Reshaping a nanobody against the small subunit of exodeoxyribonuclease 7

The target was the small subunit of exodeoxyribonuclease 7 from Chloroflexota, part of an enzyme that degrades single-stranded DNA. The site lay along its helices, where hydrocarbon and aromatic side chains sit among polar and charged ones.

Target sequence: MAKANPAVEQLTYEQALQELEKILADLESESRGLDDTMNLFERGRQLIQHCQTLLDKAELKVRTLGQNNDIEETED

Starting binder, a 126-residue nanobody: QVQLVESGGGSVQAGGSLRLSCAASGNTLLAYPMGWFRQAPGKEREGVAALRSLNGKTYYADSVKGRFTVSLDNAKNTVYLQMNSLKPEDTALYYCAALRLPGPGLLDPNNPNLYWGQGTQVTVSA

A model of the two together, with the target as the first chain:
């Protein structure tokens, strides 16, 4: 709580997902004030965006590898 | 906890149109990927259409491509399914779903990370 969280962009996908799971569990507990809830909501939104960015980068890399493989498999 | 409320279902003749709505509320983070599934009598639930709001990508089952359009109103936290050129085989209970954690499987009805609505009936008569 008092300690600063690491910047979202420094987290790996797995680290971000772990923190997001904790945030969702905390939001479902309904045992906190409005300010704490809004802070968790904002952090969660940043984590979701970060995860999506990492997933998009991974998807692009797979497509690039597939294109290269397809080109090599296509006989000239 | 996310709550999803579908509306807009009903009866229509073949060739007609309907627009379904799904309003999300509760512990939403507003960026949840959301989608539509359907279950016809005697069949398994299947994915229909989905939207990942952060990158704008949409996904459609082959059976509905060109006829259905999914869209999002971020201000209302509501996803829509515009269904055109409806056929009797589109008759089903339609469910809205939201993916609680980032990851694959947005159109996989067995994905344990999906939150589900209660469903809205769509009936298309010949």
């Amino acid at each position: 709580m008092a300690k600063a969280n690491p910047a979202v962009e420094q987290l790996t996908y797995e680290q971000a997902l772990q923190e997001l799971e904790k945030i969702l569990a905390d939001l479902e507990s309904e045992s906190r004030g409005l300010d704490d809830t809004m802070n968790l909501f904002e952090r969660g939104r940043q984590l979701i965006q970060h995860c999506q960015t990492l997933l998009d980068k991974a998807e692009l890399k797979v497509r690039t590898l597939g294109q290269n493989n397809d080109i090599e498999e296509t006989e000239d | 906890q996310v709550q999803l409320v579908e509306s807009g279902g009903g009866s229509v003749q073949a060739g007609g149109s309907l627009r379904l709505s799904c309003a999300a509320s509760g512990n939403t983070l507003l960026a949840y990927p959301m989608g539509w599934f359907r279950q016809a009598p005697g069949k398994e639930r299947e994915g229909v259409a989905a939207l990942r709001s952060l990158n704008g990508k949409t996904y459609y089952a082959d059976s509905v491509k060109g006829r259905f359009t999914v869209s999002l109103d971020n201000a209302k936290n509501t996803v829509y399914l515009q269904m055109n050129s409806l056929k009797p085989e589109d008759t089903a209970l339609y469910y809205c779903a939201a993916l609680r954690l980032p990851g694959p499987g947005l159109l996989d009805p067995n994905n344990p990370n999906l939150y589900w609505g209660q469903g809205t009936q769509v009936t298309v008569s010949a």

Numbering runs sequentially along each chain and follows no antibody scheme. All structures and outcomes here were computed, so treat them as plausible but untested. Each variant was built on the best design so far, the incumbent, and compared with it. The starting nanobody had no reliable placement on the target.

The first variant was Asn27Gln/Arg100Ile, in the binder's CDR1 and CDR3 loops, where neither old residue had a known partner. Predicted binding moved down from the incumbent. The swaps lengthened an amide and traded a positive charge for a branched hydrocarbon, but the binder still had no settled position, so no contact could explain the drop.

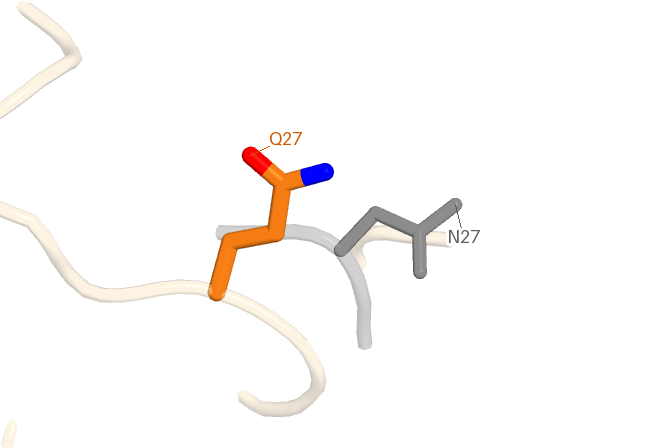
Asn27Gln in overlay, with no target residue near enough to draw; close-ups show the old side chain in gray, the new one in orange and target residues in blue. These views use one predicted model apiece and draw its polar contacts as dashes; the discussion ignores those that don't recur across predictions.

Asn27Lys/Pro102Arg changed the same two loops, again at residues without assigned contacts. The model called binding weaker, and the placement stayed uncertain. Added positive charge might seem suited to an acidic target, but it did not help here. Removing proline may also have loosened CDR3.

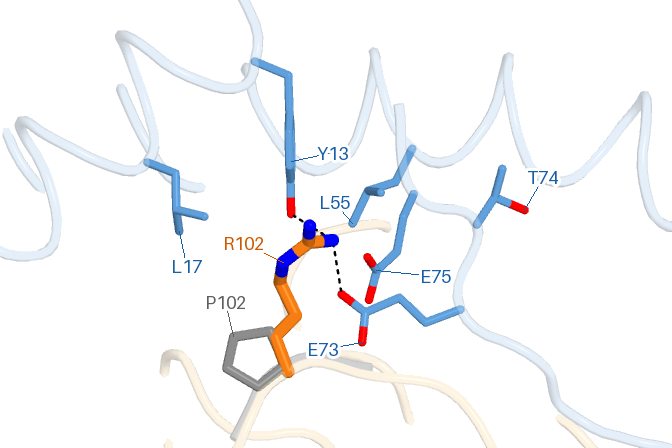
Pro102Arg in overlay, near target Tyr13, Leu17 and Leu55.

Leu29Met/Arg52Phe paired a CDR1 swap with one in CDR2, neither at an established contact. Predicted affinity was reduced. A flexible hydrophobic side chain had come in and a charge had given way to a ring, yet no dependable interface emerged to show which mattered.

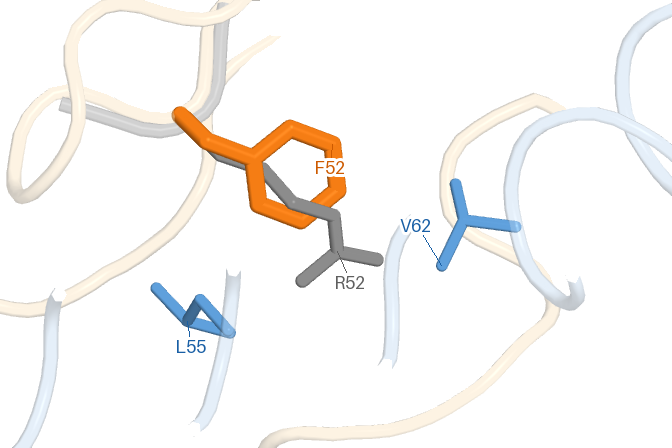
Arg52Phe in overlay, with target Leu55 and Val62.

Arg100Lys/Leu101Ile made conservative changes to two CDR3 neighbours whose partners were unknown. The modelled grip was looser than before, with the binder still unplaced. Charge and hydrophobicity had been preserved, so side-chain shape may have counted, though there were no contacts to confirm it.

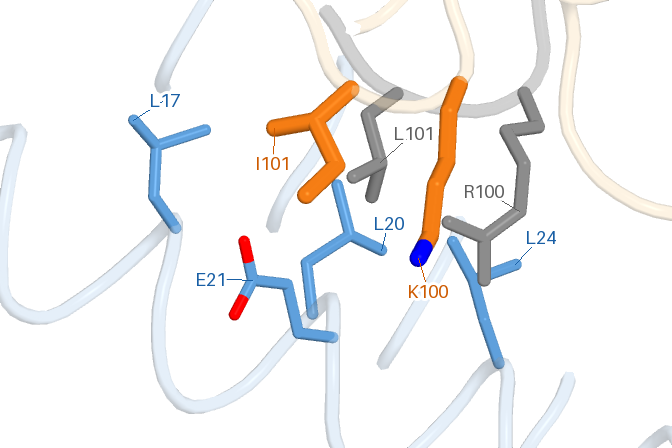
Arg100Lys/Leu101Ile, with target Leu17, Leu20, Glu21 and Leu24.

Leu101Phe/Gly103Gln enlarged two CDR3 residues, also without defined contacts. Per the model, binding moved neither clearly up nor down. An aromatic ring and a polar amide together did not settle the binder on the target, and the starting design remained the incumbent.

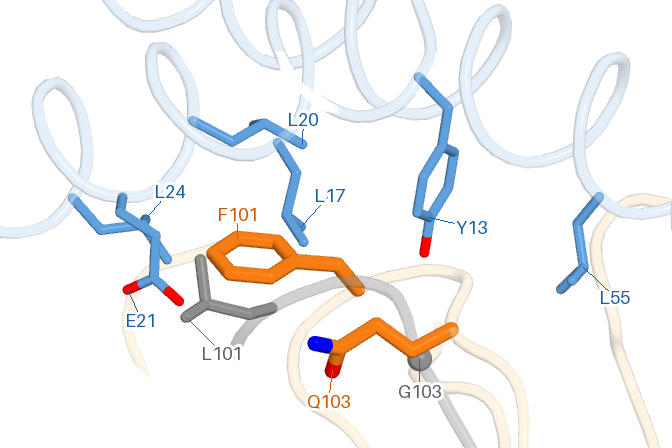
Leu101Phe/Gly103Gln, with target Tyr13, Leu17, Leu20, Glu21, Leu24 and Leu55.

Leu29Met was then tried alone, replacing the CDR1 leucine that had no known partner. The binding prediction was about unchanged, and no trustworthy placement appeared. This suggested that Arg52Phe had caused the loss when the two were paired.

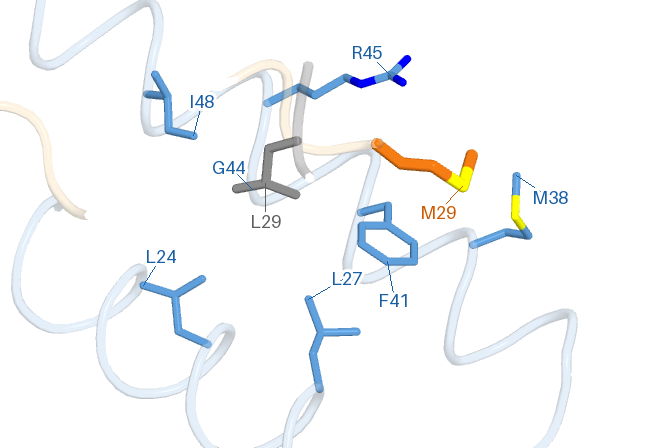
Leu29Met, with target residues including Met38, Phe41 and Arg45.

Leu29Met/Gly103Met combined that swap with a methionine at the CDR3 glycine, both old residues lacking defined contacts. Predicted affinity improved, and this became the incumbent. The binder now had a credible position: its Met29 rested against target Met38 and Phe41 and made a backbone hydrogen bond to target Arg45. Its Met103 only grazed target Tyr13, Leu17 and Leu55.

Since Leu29Met had done little alone, Gly103Met made the difference, though it may have needed its companion. Such light contact hardly explained the gain. Replacing a flexible glycine might have shaped the loop, but the earlier variant with glutamine there had not helped, so the choice of side chain or accompanying swap probably mattered too.

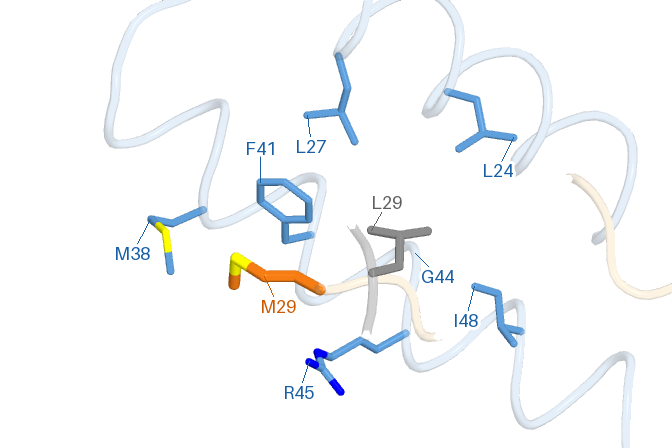
Leu29Met, with target Leu24, Leu27, Met38, Phe41, Gly44, Arg45 and Ile48.

Asn27Arg/Leu30Phe/Pro33Leu reworked CDR1. The binder's Asn27 had brushed target Leu27, Glu28 and Phe41, its Leu30 had nestled against target Leu24, Phe41, Gly44 and Ile48, and its Pro33 had no lasting contact. The grip was predicted to be far looser, and the defined placement vanished. A glycine leaves a shallow hollow on a helix, and the one at target Gly44 may have fitted leucine but not a rigid ring. The other two swaps could equally have contributed.

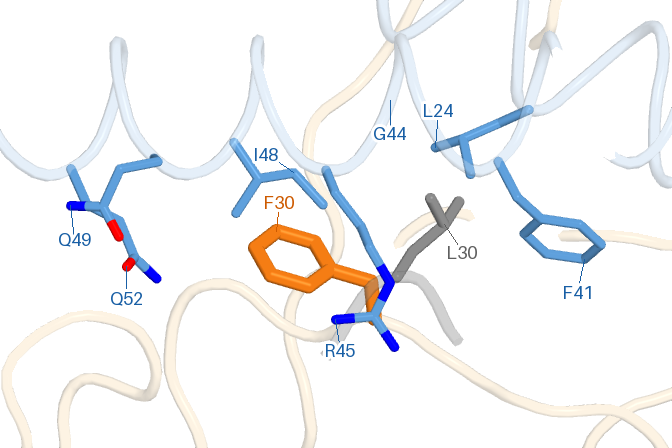
Leu30Phe in overlay, with target residues including Leu24, Phe41, Gly44 and Ile48.

Arg100Phe came next, at a CDR3 arginine that formed a salt bridge with target Glu21. Computed binding fell sharply, and the binder lost its defined position. Phenylalanine cannot pair with a carboxylate, so this particular incumbent probably relied on the arginine to hold CDR3 in place.

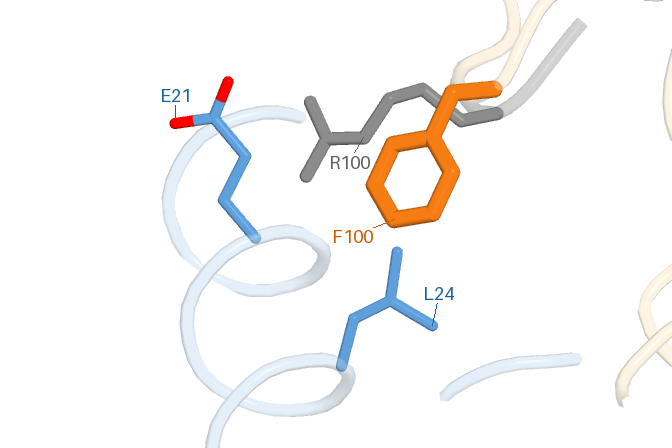
Arg100Phe, with target Glu21 and Leu24.

Pro104Phe replaced a CDR3 proline that lay against target Leu55. The model called binding stronger, and the swap was carried forward. The binder's Phe104 kept the Leu55 contact and reached target Ala58 as well, while its Tyr59 gained packing against target Glu72. The larger ring likely covered more of the hydrophobic helix face, where a small alanine leaves room.

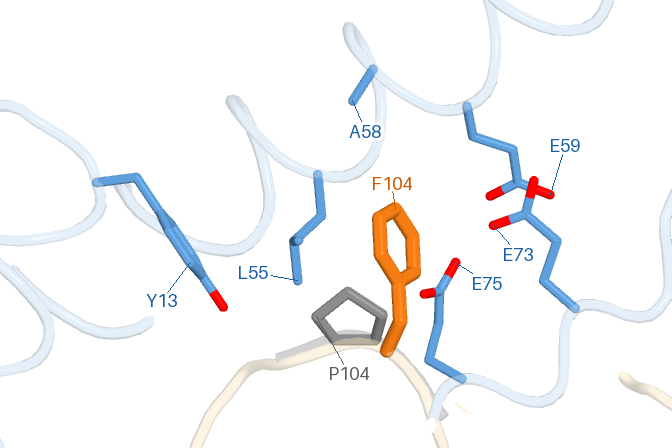
Pro104Phe, with target residues including Tyr13, Leu55, Ala58 and Glu59.

Tyr59Phe/Arg100Lys altered that CDR2 tyrosine, which leaned on target Glu72, and the arginine bridging to target Glu21. Predicted affinity was greatly reduced, with no reliable placement left. Lysine keeps the charge but lacks arginine's reach and broad hydrogen-bonding group, and it had appeared in a weaker variant before. The lost tyrosine hydroxyl could not be ruled out, however.

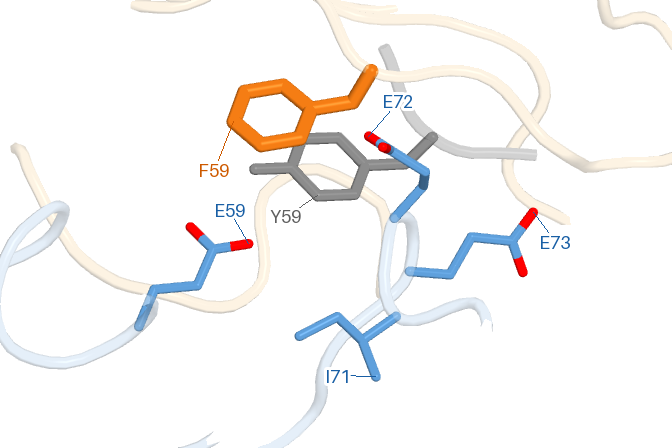
Tyr59Phe, with target Glu59, Ile71, Glu72 and Glu73.

Pro33Ala/Asn55Asp changed a CDR1 proline with no steady partner and a CDR2 asparagine that hydrogen-bonded to target Asp56. The modelled grip was tighter, making this the incumbent. The binder's Ala33 still made no steady contact, while its Asp55 hydrogen-bonded to target Gln52 despite lying near the like-charged target Asp56.

The whole binder had shifted. Its Tyr32 and Arg52 now packed against target Gln52, and Arg52 formed a salt bridge with target Asp56. In exchange, binder Met29 left target Phe41, binder Leu54 left target Gln52, and binder Lys57 lost a salt bridge to target Glu59. The arginine may have offset the repulsion between the aspartates, but the gain could not be assigned to either swap.

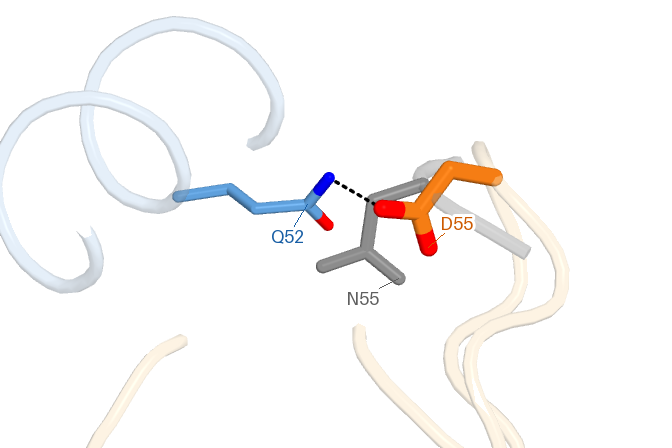
Asn55Asp in overlay, with target Gln52.

Asn27Ile was tried at the CDR1 asparagine, which now lay against target Phe41. Per the model, binding dropped steeply, and the placement became uncertain. A hydrophobic residue beside an aromatic ring sounds reasonable, and the old contact did not explain the result. Asparagine may have supported a loop shape that a branched side chain could not, consistent with the losses in variants carrying glutamine, lysine or arginine there.

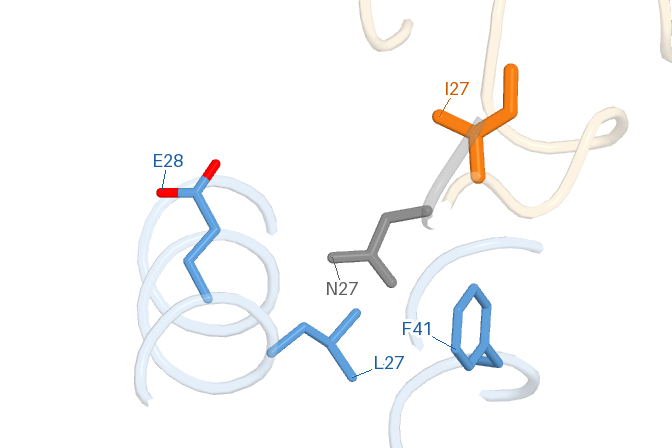
Asn27Ile in overlay, with target Leu27, Glu28 and Phe41.

Ala31Ile/Tyr59Met/Arg100Phe spanned all three loops. The binder's Ala31 had just skimmed target Ile48, and its Tyr59 no longer had a steady partner. Its Arg100 now packed on target Leu24 and bridged to target Glu28. The binding prediction improved, and all three swaps were kept.

Neither Ile31 nor Met59 made a lasting contact with the target, while Phe100 retained the packing on target Leu24. Target Glu28 now hydrogen-bonded to binder Asn27 and the backbone of framework residue Gln1, and binder Met29 returned to target Phe41. Arg100Phe had been very costly earlier, so context evidently mattered. Perhaps the shifted binder offered the ring a hydrophobic seat while other groups satisfied the glutamate, although no single swap could be credited.

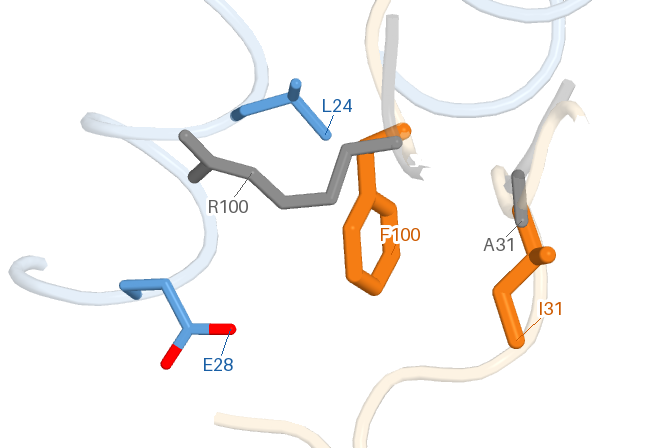
Ala31Ile and Arg100Phe, with target Leu24 and Glu28.

Asn27Ser/Leu30Asp changed the CDR1 asparagine bonded to target Glu28 and the leucine lying among target Leu24, Phe41, Gly44, Arg45 and Ile48. Predicted affinity was reduced. The binder's Ser27 had no steady contact, and its Gln1 lost the bond to target Glu28. Its Asp30 kept only the packing on target Phe41 and formed a salt bridge with target Arg45. Binder Met29 moved from target Phe41 to Leu20 and Leu24, and binder Leu54 regained target Gln52. These new contacts apparently did not repay the lost hydrogen bonds and leucine packing.

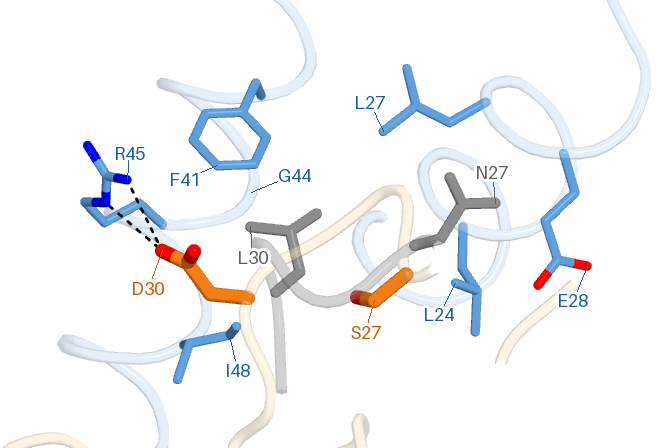
Asn27Ser/Leu30Asp, with target residues including Leu24, Glu28, Phe41 and Arg45.

Leu30Asp/Tyr32Gly/Leu101Val altered the same leucine, the CDR1 tyrosine resting on target Ile48 and Gln52, and the CDR3 leucine against target Leu17, Leu20 and Glu21. The modelled grip was far looser, and no dependable position remained. Stripping hydrophobic bulk from both loops at once probably removed too much of the interface, though each swap's share was unknown.

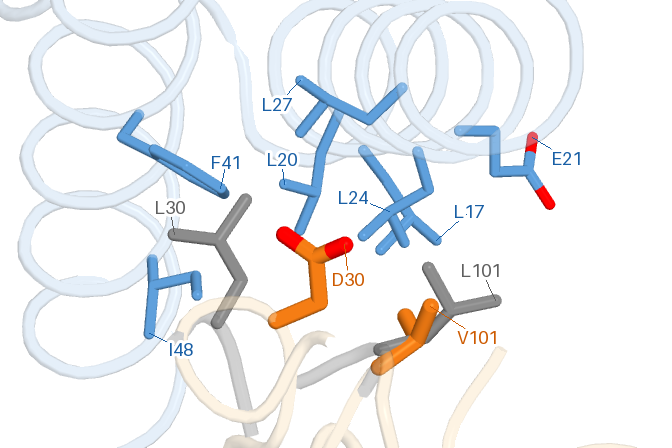
Leu30Asp and Leu101Val in overlay, with target residues including Leu17, Leu20, Phe41 and Ile48.

The best design overall was therefore the Ala31Ile/Tyr59Met/Arg100Phe variant, which also carried Leu29Met/Gly103Met, Pro104Phe and Pro33Ala/Asn55Asp. It was predicted to bind far better than the start, with a confidently modelled interface.

Its sequence: QVQLVESGGGSVQAGGSLRLSCAASGNTMLIYAMGWFRQAPGKEREGVAALRSLDGKTMYADSVKGRFTVSLDNAKNTVYLQMNSLKPEDTALYYCAALFLPMFGLLDPNNPNLYWGQGTQVTVSA

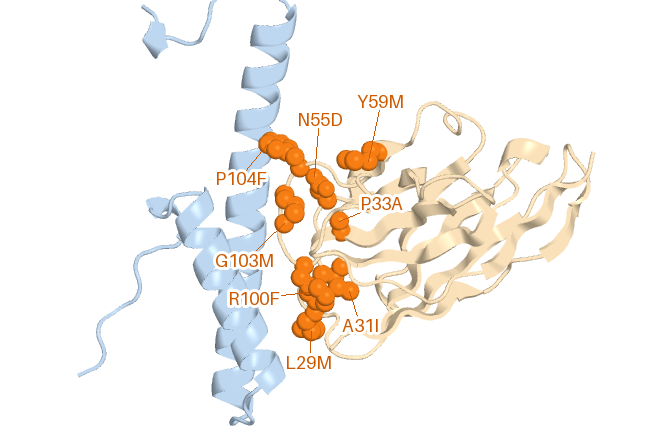
The final complex, with the target in pale blue, the binder in pale orange and side chains that differ from the start as orange spheres.

For this target, the predictions favored hydrophobic coverage of the helices. Binder Leu30 filled the patch around target Gly44, flanked by Met29 on target Phe41 and by Tyr32 and Leu54 on target Ile48. In CDR3, Phe100 covered target Leu24, Leu101 covered target Leu17 and Leu20, and Phe104 lay on target Leu55 and Glu59. Binder Pro102 packed against target Leu20, Ile48 and Cys51, with its backbone hydrogen-bonded to target Tyr13. Around that core, the model favored polar partners: binder Asn27 and the Gln1 backbone for target Glu28, binder Asp55 for target Gln52, and binder Arg52 for target Asp56.

The predictions argued against replacing binder Asn27 and, less directly because the swaps came in groups, against a ring or charge at binder position 30, trimming Tyr32 or Leu101, or giving up Arg52 or Pro102. Binder position 100 depended on its surroundings: arginine was favored while it paired with target Glu21, and phenylalanine appeared in a better design only after the binder had shifted.